The target is a secretion system C-terminal sorting domain-containing protein from unclassified Bacteroidota.

Target sequence: MSYNITFGINVITTGNENIFTEKQNISVFPNPSVTHTTINFSNPNNERFSLIIFNPIGQVVSKIDGIKNNSIRINTKDLKSGVYFFQLQNQYGIAGNGKFIRE

Starting nanobody, numbered sequentially along the chain: QVQLVESGGGLAQAGGSLRLSCAASGRLSSNTAMAWFRQPPGKEREFVAAGLWGFDYTYYADSVKGRFTISRDNAKNTVYLQMNSLKPEDTAVYYCAAGVLFGFTDPSVYDYWGQGTQVTVSS

Predicted complex (target, then binder):
């Protein structure tokens, strides 16, 4: 299942009511993940991004720097089953957030 | 800047309930973790509960899981801690905090703190 968050007004995925102030479109597929997932995001200005992934107790389990494209493939094989949260950052700060499930 | 003010503390008997409030004077964004910490008498500040509202996710210390509930009222810009089945060991000063998302059980990642509200639970 793909998960999309548009930061700003009127989140429409999964039916949850949230208001976000950021305009970053992020999708995650496959979700749930078994061995991998891919995070897709907008990068029209060809900026460098970093990605931080953390577990349900807030521990950082992965950090990937130097992302120059509009997607990043995540190896989830060694992650325990559960929910994982991520932040996408650029030189100006946090550009987007999301989550995925590892089965 | 965010300013946090706790209220709702006081005296309770074991088995009783209290509801703490944390009013924020700034915008609470989806990129912010909101948490409750407590400092028991003579001990260090310890994590109680956190809300990661942009992820629709809450997390609790094992000592309070099933008894305490963290929630948020966006219209009032207020975070609550509902404390049920209180025990004498819940006696502490309770602090509301706001900070970054990762490391949210670690007090060092929180930039904004309230002044604290005393909770005393008698046996």
């Amino acid at each position: 299942m793909s998960y999309n968050i548009t930061f700003g007004i009127n989140v429409i995925t999964t039916g949850n009511e949230n208001i976000f102030t950021e305009k970053q479109n992020i999708s995650v597929f496959p979700n749930p993940s078994v061995t991998h997932t891919t995070i897709n995001f907008s990068n029209p200005n060809n900026e460098r991004f970093s990605l931080i992934i953390f577990n349900p107790i807030g521990q950082v389990v992965s950090k990937i720097d130097g992302i120059k494209n509009n997607s990043i493939r995540i190896n989830t094989k060694d992650l325990k089953s559960g929910v994982y949260f991520f932040q996408l950052q650029n030189q100006y700060g946090i550009a987007g957030n999301g989550k995925f499930i590892r089965e | 800047q965010v300013q946090l003010v706790e209220s709702g503390g006081g005296l309770a008997q074991a088995g009783g309930s209290l509801r703490l409030s944390c009013a924020a004077s700034g915008r609470l964004s989806s990129n912010t973790a909101m948490a409750w910490f407590r400092q028991p008498p003579g001990k260090e500040r310890e994590f109680v509960a956190a809300g990661l509202w942009g992820f629709d996710y809450t997390y609790y210390a094992d000592s309070v899981k099933g008894r305490f509930t963290i929630s948020r009222d966006n219209a009032k810009n207020t975070v609550y801690l509902q404390m049920n089945s209180l025990k004498p060991e819940d006696t502490a000063v309770y602090y509301c905090a706001a900070g970054v998302l990762f490391g949210f059980t670690d007090p060092s990642v929180y930039d904004y703190w309230g002044q604290g509200t005393q909770v005393t639970v008698s046996s």

Every structure and outcome here is a computed prediction, presumably a reasonable guess, but never a measurement.

Is the nanobody predicted to bind better with F55Y+D56E+L101G+G103Y? In its CDR2 loop, Phe55 lies against target Phe54, Phe85, Asn97 and Gly98 and makes a backbone hydrogen bond to Lys99, while binder Asp56 has no steady partner. In CDR3, Leu101 touches target Phe54, and Gly103 bonds backbone to backbone with target Gly58.

No, worse, so the starting design stays. The variant has no reliable pose. Stripping the leucine or crowding the glycine site could be responsible.

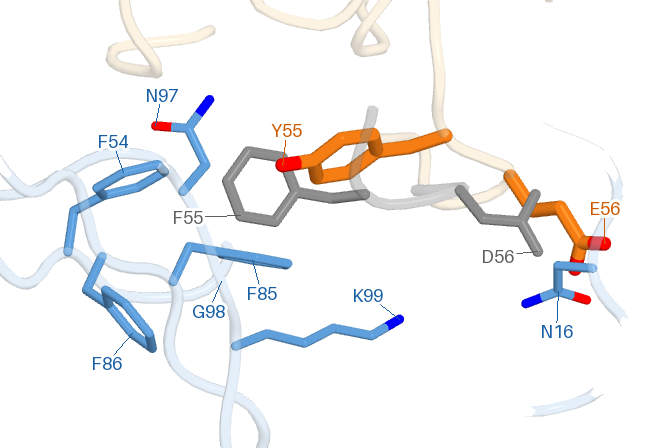
F55Y+D56E on the earlier pose, with old side chains gray, new ones orange and target residues, including Phe54, Phe85 and Lys99, blue. These views use one predicted model apiece and draw its polar contacts as dashes; a bond that most other predictions lack is treated as absent in the text.

Is N31I+Y59P an upgrade? Asn31 in CDR1 touches target Ile94 and hydrogen-bonds to Asn97, and binder Tyr59 rests on target Ile57.

No, a predicted downgrade, with no dependable placement. Isoleucine cannot make a side-chain hydrogen bond and proline may distort the backbone, so either could hurt.

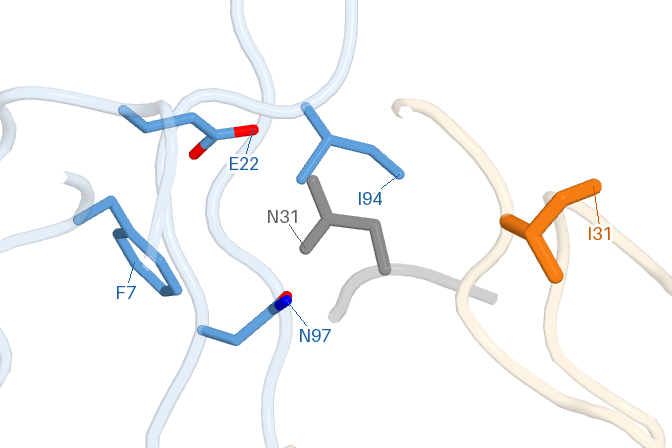
N31I on the earlier pose, near target Ile94 and Asn97.

How does Y57F stack up against the best design so far? Binder Tyr57 touches target Pro56 and Phe85 and hydrogen-bonds to the proline's backbone.

Behind it in predicted binding, and its pose is uncertain. This swap removes only a hydroxyl, which suggests that the hydrogen bond matters.

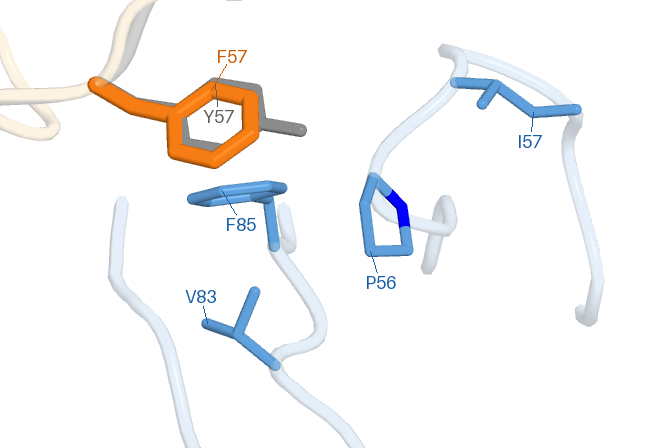
Y57F on the earlier pose, near target Pro56 and Phe85.

Would N31K+L52W be expected to bind better or worse than the best design so far? Binder Asn31 engages target Ile94 and Asn97, and Leu52 in CDR2 meets target Phe54.

Worse, by prediction, with no clear pose. Tryptophan may be too bulky, or lysine too long to replace the asparagine's bond.

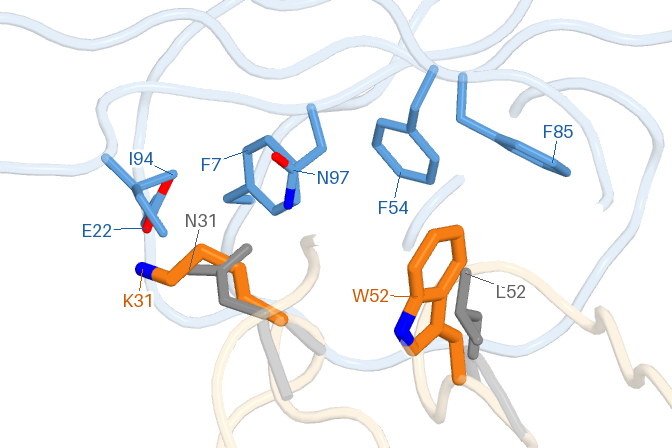
N31K+L52W on the earlier pose, with target Phe54, Ile94 and Asn97.

Should N31T+F104Y count as a predicted gain-of-binding variant? Binder Asn31 bonds to target Asn97, and Phe104 in CDR3 covers the target loop of Pro56, Ile57 and Gly58.

No, it is expected to lose binding, and its contacts are unresolved. Threonine may fall short of the hydrogen-bond partner, or the added hydroxyl may suit the nonpolar loop poorly.

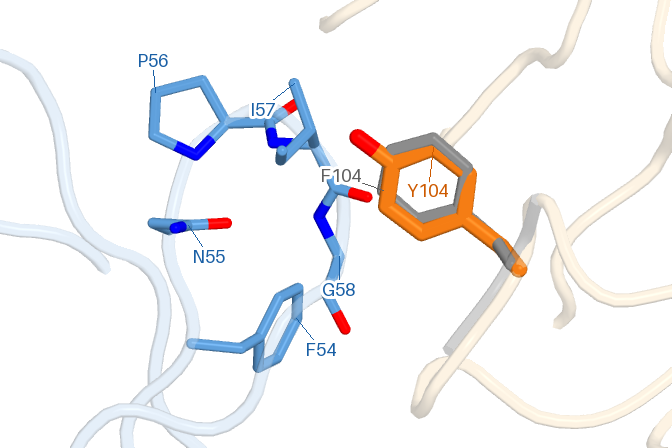
F104Y on the earlier pose, beside target Pro56, Ile57 and Gly58.

Would R27L+F55L+D106G+D111H be a step backward? Of these binder residues, only Phe55 has steady contacts, with target Phe54, Phe85 and Asn97 through Lys99.

No, a predicted step forward, and all four swaps are kept. The pose shifts, and Leu55 retains those contacts except target Phe54. Binder Leu27 grazes target Asn18, while Gly106 and His111 have no steady partners. Elsewhere, binder Leu101 gains contact with target Asn97 and a backbone hydrogen bond to Gln87, which binder Phe102 now touches too. The smaller leucine may let CDR3 settle closer, though no swap can take sole credit.

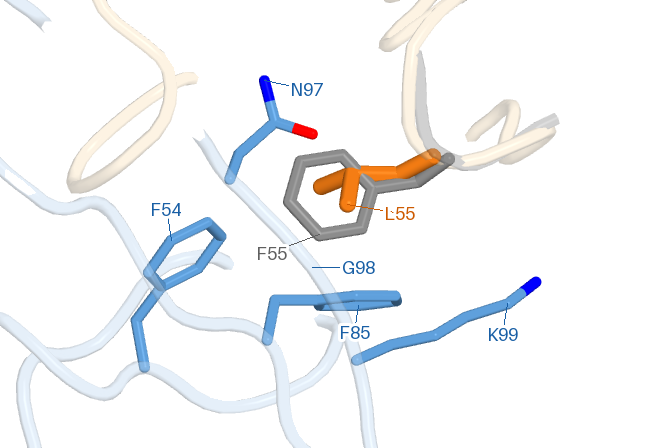
F55L with the old binder laid onto the new pose, near target Phe85, Asn97 and Lys99.

Is the nanobody predicted to bind better with F102Y? Phe102 in CDR3 lies against target Phe7, Ile52, Phe54, Val60 and Gln87.

Yes, better, and the swap is carried forward. In a shifted pose, Tyr102 keeps all those partners but Phe7. A hydroxyl may suit the polar rim of this hydrophobic patch, but no new hydrogen bond appears, and the contacts do not explain the gain.

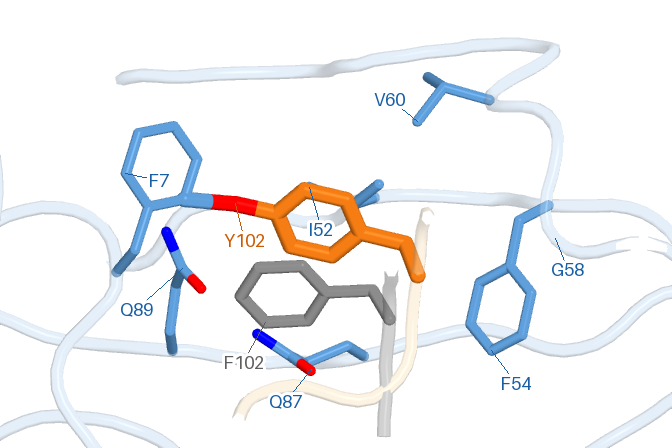
F102Y among target Ile52, Phe54, Val60 and Gln87.

Is L28M+L55N+V100L+G103Q an upgrade? Binder Leu28 has no steady partner, and Leu55 now touches target Phe54 as well as Phe85. In CDR3, Val100 meets target Phe7 and Ile94, and Gly103 bonds to target Gly58.

No, a large predicted downgrade, without a trustworthy pose. A polar asparagine probably fits the aromatic patch poorly, and glutamine may disturb the backbone pairing.

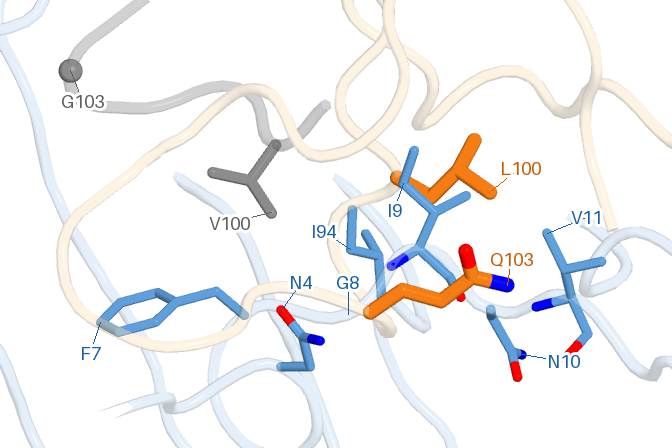
V100L+G103Q on the earlier pose, with target Phe7, Ile9 and Ile94.

How does S29K+N31V+L55E+Y112Q stack up against the best design so far? Binder Ser29 touches target Phe20, Asn31 engages target Ile94, Gly96 and Asn97, and Leu55 covers target Phe54 and Phe85. Binder Tyr112 has no lasting contact.

Far behind it in predicted binding, with no settled placement. A charge against the aromatic rings and the loss of the asparagine's hydrogen bond are both plausible causes.

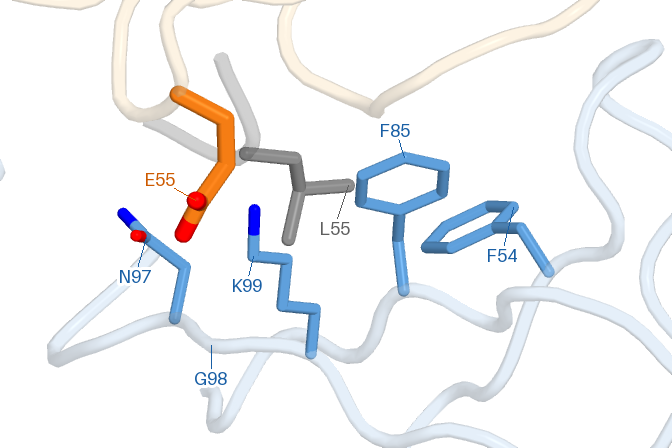
L55E beside target Phe54, Phe85 and Lys99.

Would G26N+V109M be expected to bind better or worse than the best design so far? Neither Gly26 in CDR1 nor Val109 in CDR3 steadily touches the target.

Better, by prediction, and both swaps stay. The pose shifts and Asn26 rests on target Val11, while Met109 has no steady partner. The added contact may extend the interface, although an indirect effect of methionine cannot be excluded.

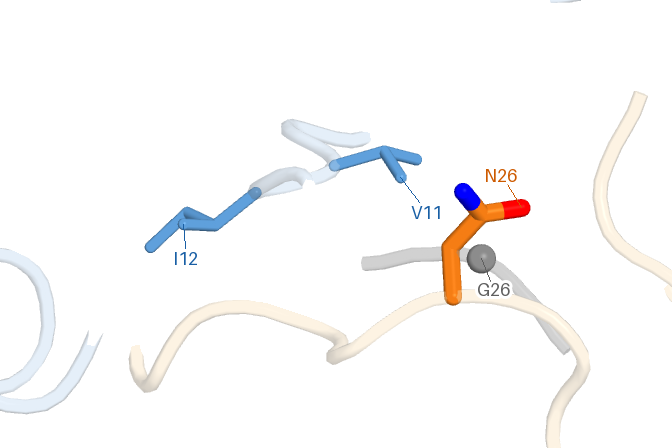
G26N with the old binder laid onto the new pose, near target Val11 and Ile12.

Should Y102F count as a predicted gain-of-binding variant? Binder Tyr102 sits against target Ile52, Phe54, Val60 and Gln87.

No, it is expected to lose a great deal of binding, and no reliable pose emerges. This agrees with the earlier round in favoring the hydroxyl. The contacts do not explain the size of the loss, since phenylalanine fits here in earlier designs.

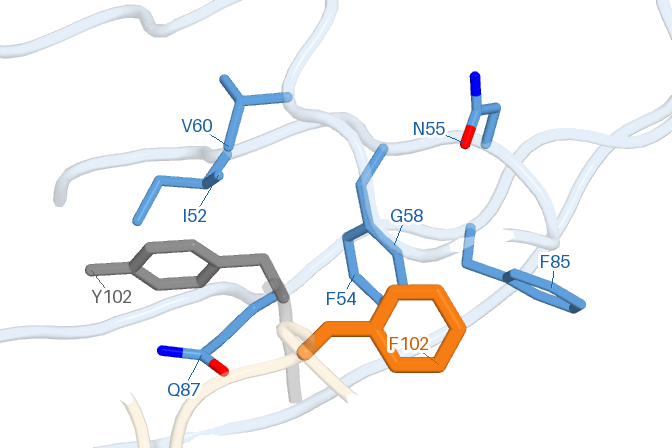
Y102F on the earlier pose, among target Ile52, Phe54, Val60 and Gln87.

Would G54Y+L55F+L101Y+F104Y be a step backward? Binder Gly54 brushes target Asn97, and binder Leu55, Leu101 and Phe104 all touch target Phe54. The leucines make backbone hydrogen bonds to target Lys99 and Gln87, respectively, and Phe104 also covers target Pro56 through Gly58.

Yes, predicted binding worsens greatly, and the nanobody docks differently. Its Tyr54 meets target Asn97, Phe55 stays by target Phe85, Tyr101 touches target Gln87 and Ile94, and Tyr104 moves to target Ile52 and Val60. Both hydrogen bonds vanish, and none of the four touches target Phe54. Together, the larger side chains probably overcrowd the original fit.

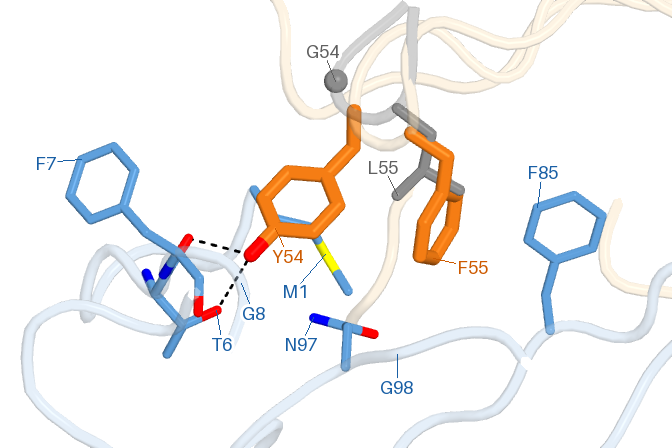
G54Y+L55F with the old binder laid onto the new pose, near target Phe85, Asn97 and Gly98.

Is the nanobody predicted to bind better with L55I? Its Leu55 nestles against target Phe54, Phe85, Asn97 and Gly98, with a backbone bond to Lys99.

No, far worse, and the pose is uncertain. The two side chains match in size and are both hydrophobic, so shape is the likely cause: isoleucine branches right beside the backbone, where it may obstruct that bond.

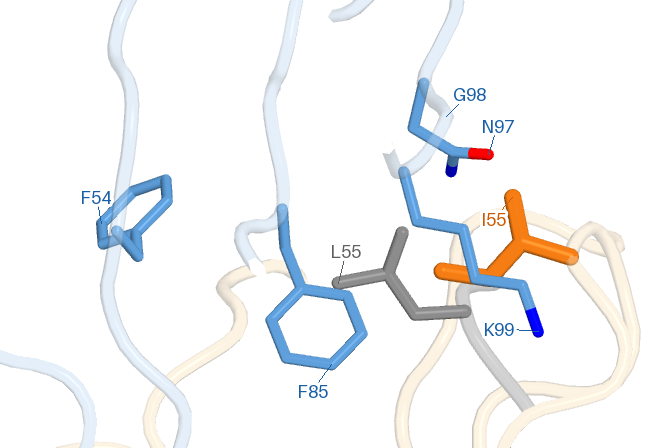
L55I among target Phe54, Phe85, Gly98 and Lys99.

Is N31L+Y57W+G99Y+F104T an upgrade? Binder Asn31 hydrogen-bonds to target Asn97 and the Ile94 backbone, and Tyr57 to the backbone of target Pro56. In CDR3, Gly99 grazes target Ile9, and Phe104 covers target Phe54 and Pro56 through Gly58.

No, a steep predicted downgrade, with no clear placement. Lost hydrogen bonds, a missing ring and new bulk at the glycine could all contribute.

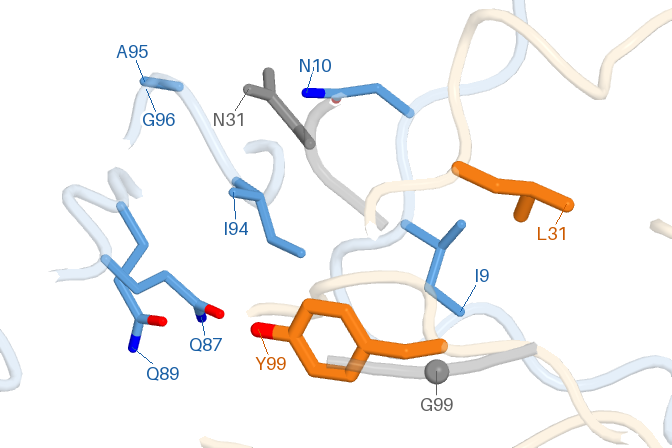
N31L+G99Y on the earlier pose, with target Ile9, Ile94 and Gly96.

How does L55D+Y57E+G99I+H111F stack up against the best design so far? Binder Leu55 and Tyr57 share target Phe85, Gly99 brushes target Ile9, and His111 now rests on target Phe7 and Ile9.

Far behind it in predicted binding, and the new contacts are unresolved. Two acids on a largely nonpolar surface are a likely cause, though the CDR3 swaps may also matter.

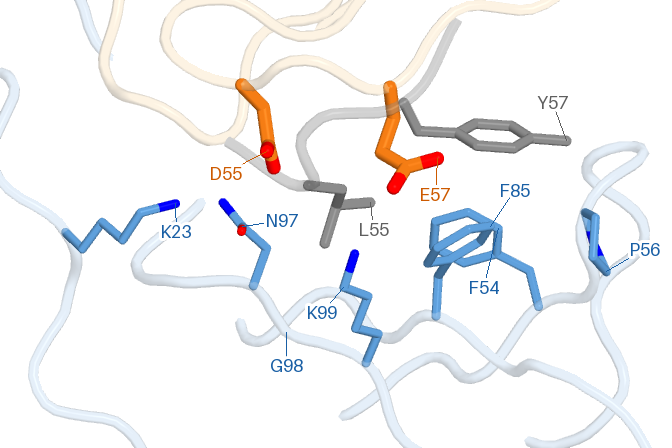
L55D+Y57E on the earlier pose, near target Phe54, Pro56 and Phe85.

Would L28F+S29D+G103V+Y112W be expected to bind better or worse than the best design so far? In CDR1, Leu28 skims target Asn10 and Val11, and Ser29 touches target Asn10. In CDR3, Gly103 pairs with the backbone of target Gly58, and Tyr112 meets target Ile9.

Much worse, by prediction, with no dependable pose. Valine may prevent the close backbone pairing. Every replacement of binder Gly103 fares poorly, but always alongside other swaps.

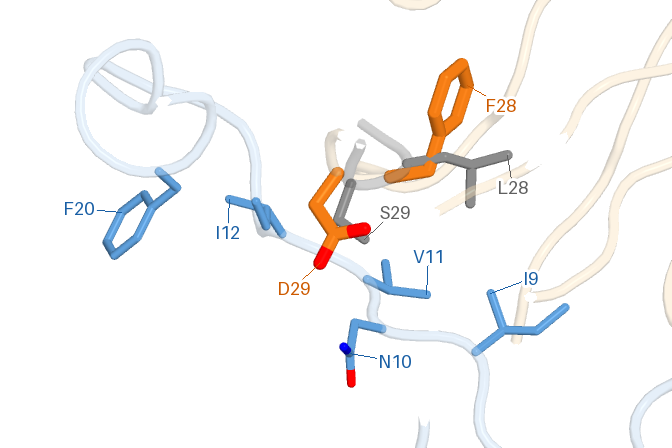
L28F+S29D on the earlier pose, near target Asn10, Val11 and Phe20.

Which design comes out best overall? The one carrying G26N+R27L+F55L+F102Y+D106G+V109M+D111H. It is predicted to bind far better than the start, with moderate confidence in its interface.

Final sequence: QVQLVESGGGLAQAGGSLRLSCAASNLLSSNTAMAWFRQPPGKEREFVAAGLWGLDYTYYADSVKGRFTISRDNAKNTVYLQMNSLKPEDTAVYYCAAGVLYGFTGPSMYHYWGQGTQVTVSS

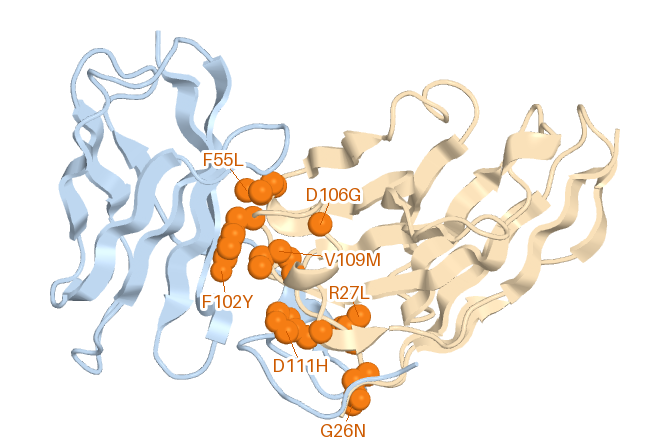
The whole final complex, with the target pale blue, the binder pale orange and side chains that differ from the start as orange spheres.

What does this target want from a binder? The predictions favor a snug hydrophobic cluster around target Phe54, supplied by binder Leu52, Leu55, Leu101, Tyr102 and Phe104. Single swaps give the clearest preferences: leucine over isoleucine at binder position 55, and tyrosine over phenylalanine at 57 and 102.

Combined swaps suggest, less firmly, keeping binder Asn31 for its hydrogen bonds and Gly103 for its backbone pairing. At the edge, binder Asn26, His111 and Tyr112 add modelled contacts with the target loop from Phe7 to Val11. The predictions disfavor variants with polar or charged side chains at binder position 55, any side chain at 103, or several bulkier rings crowded into the central cluster.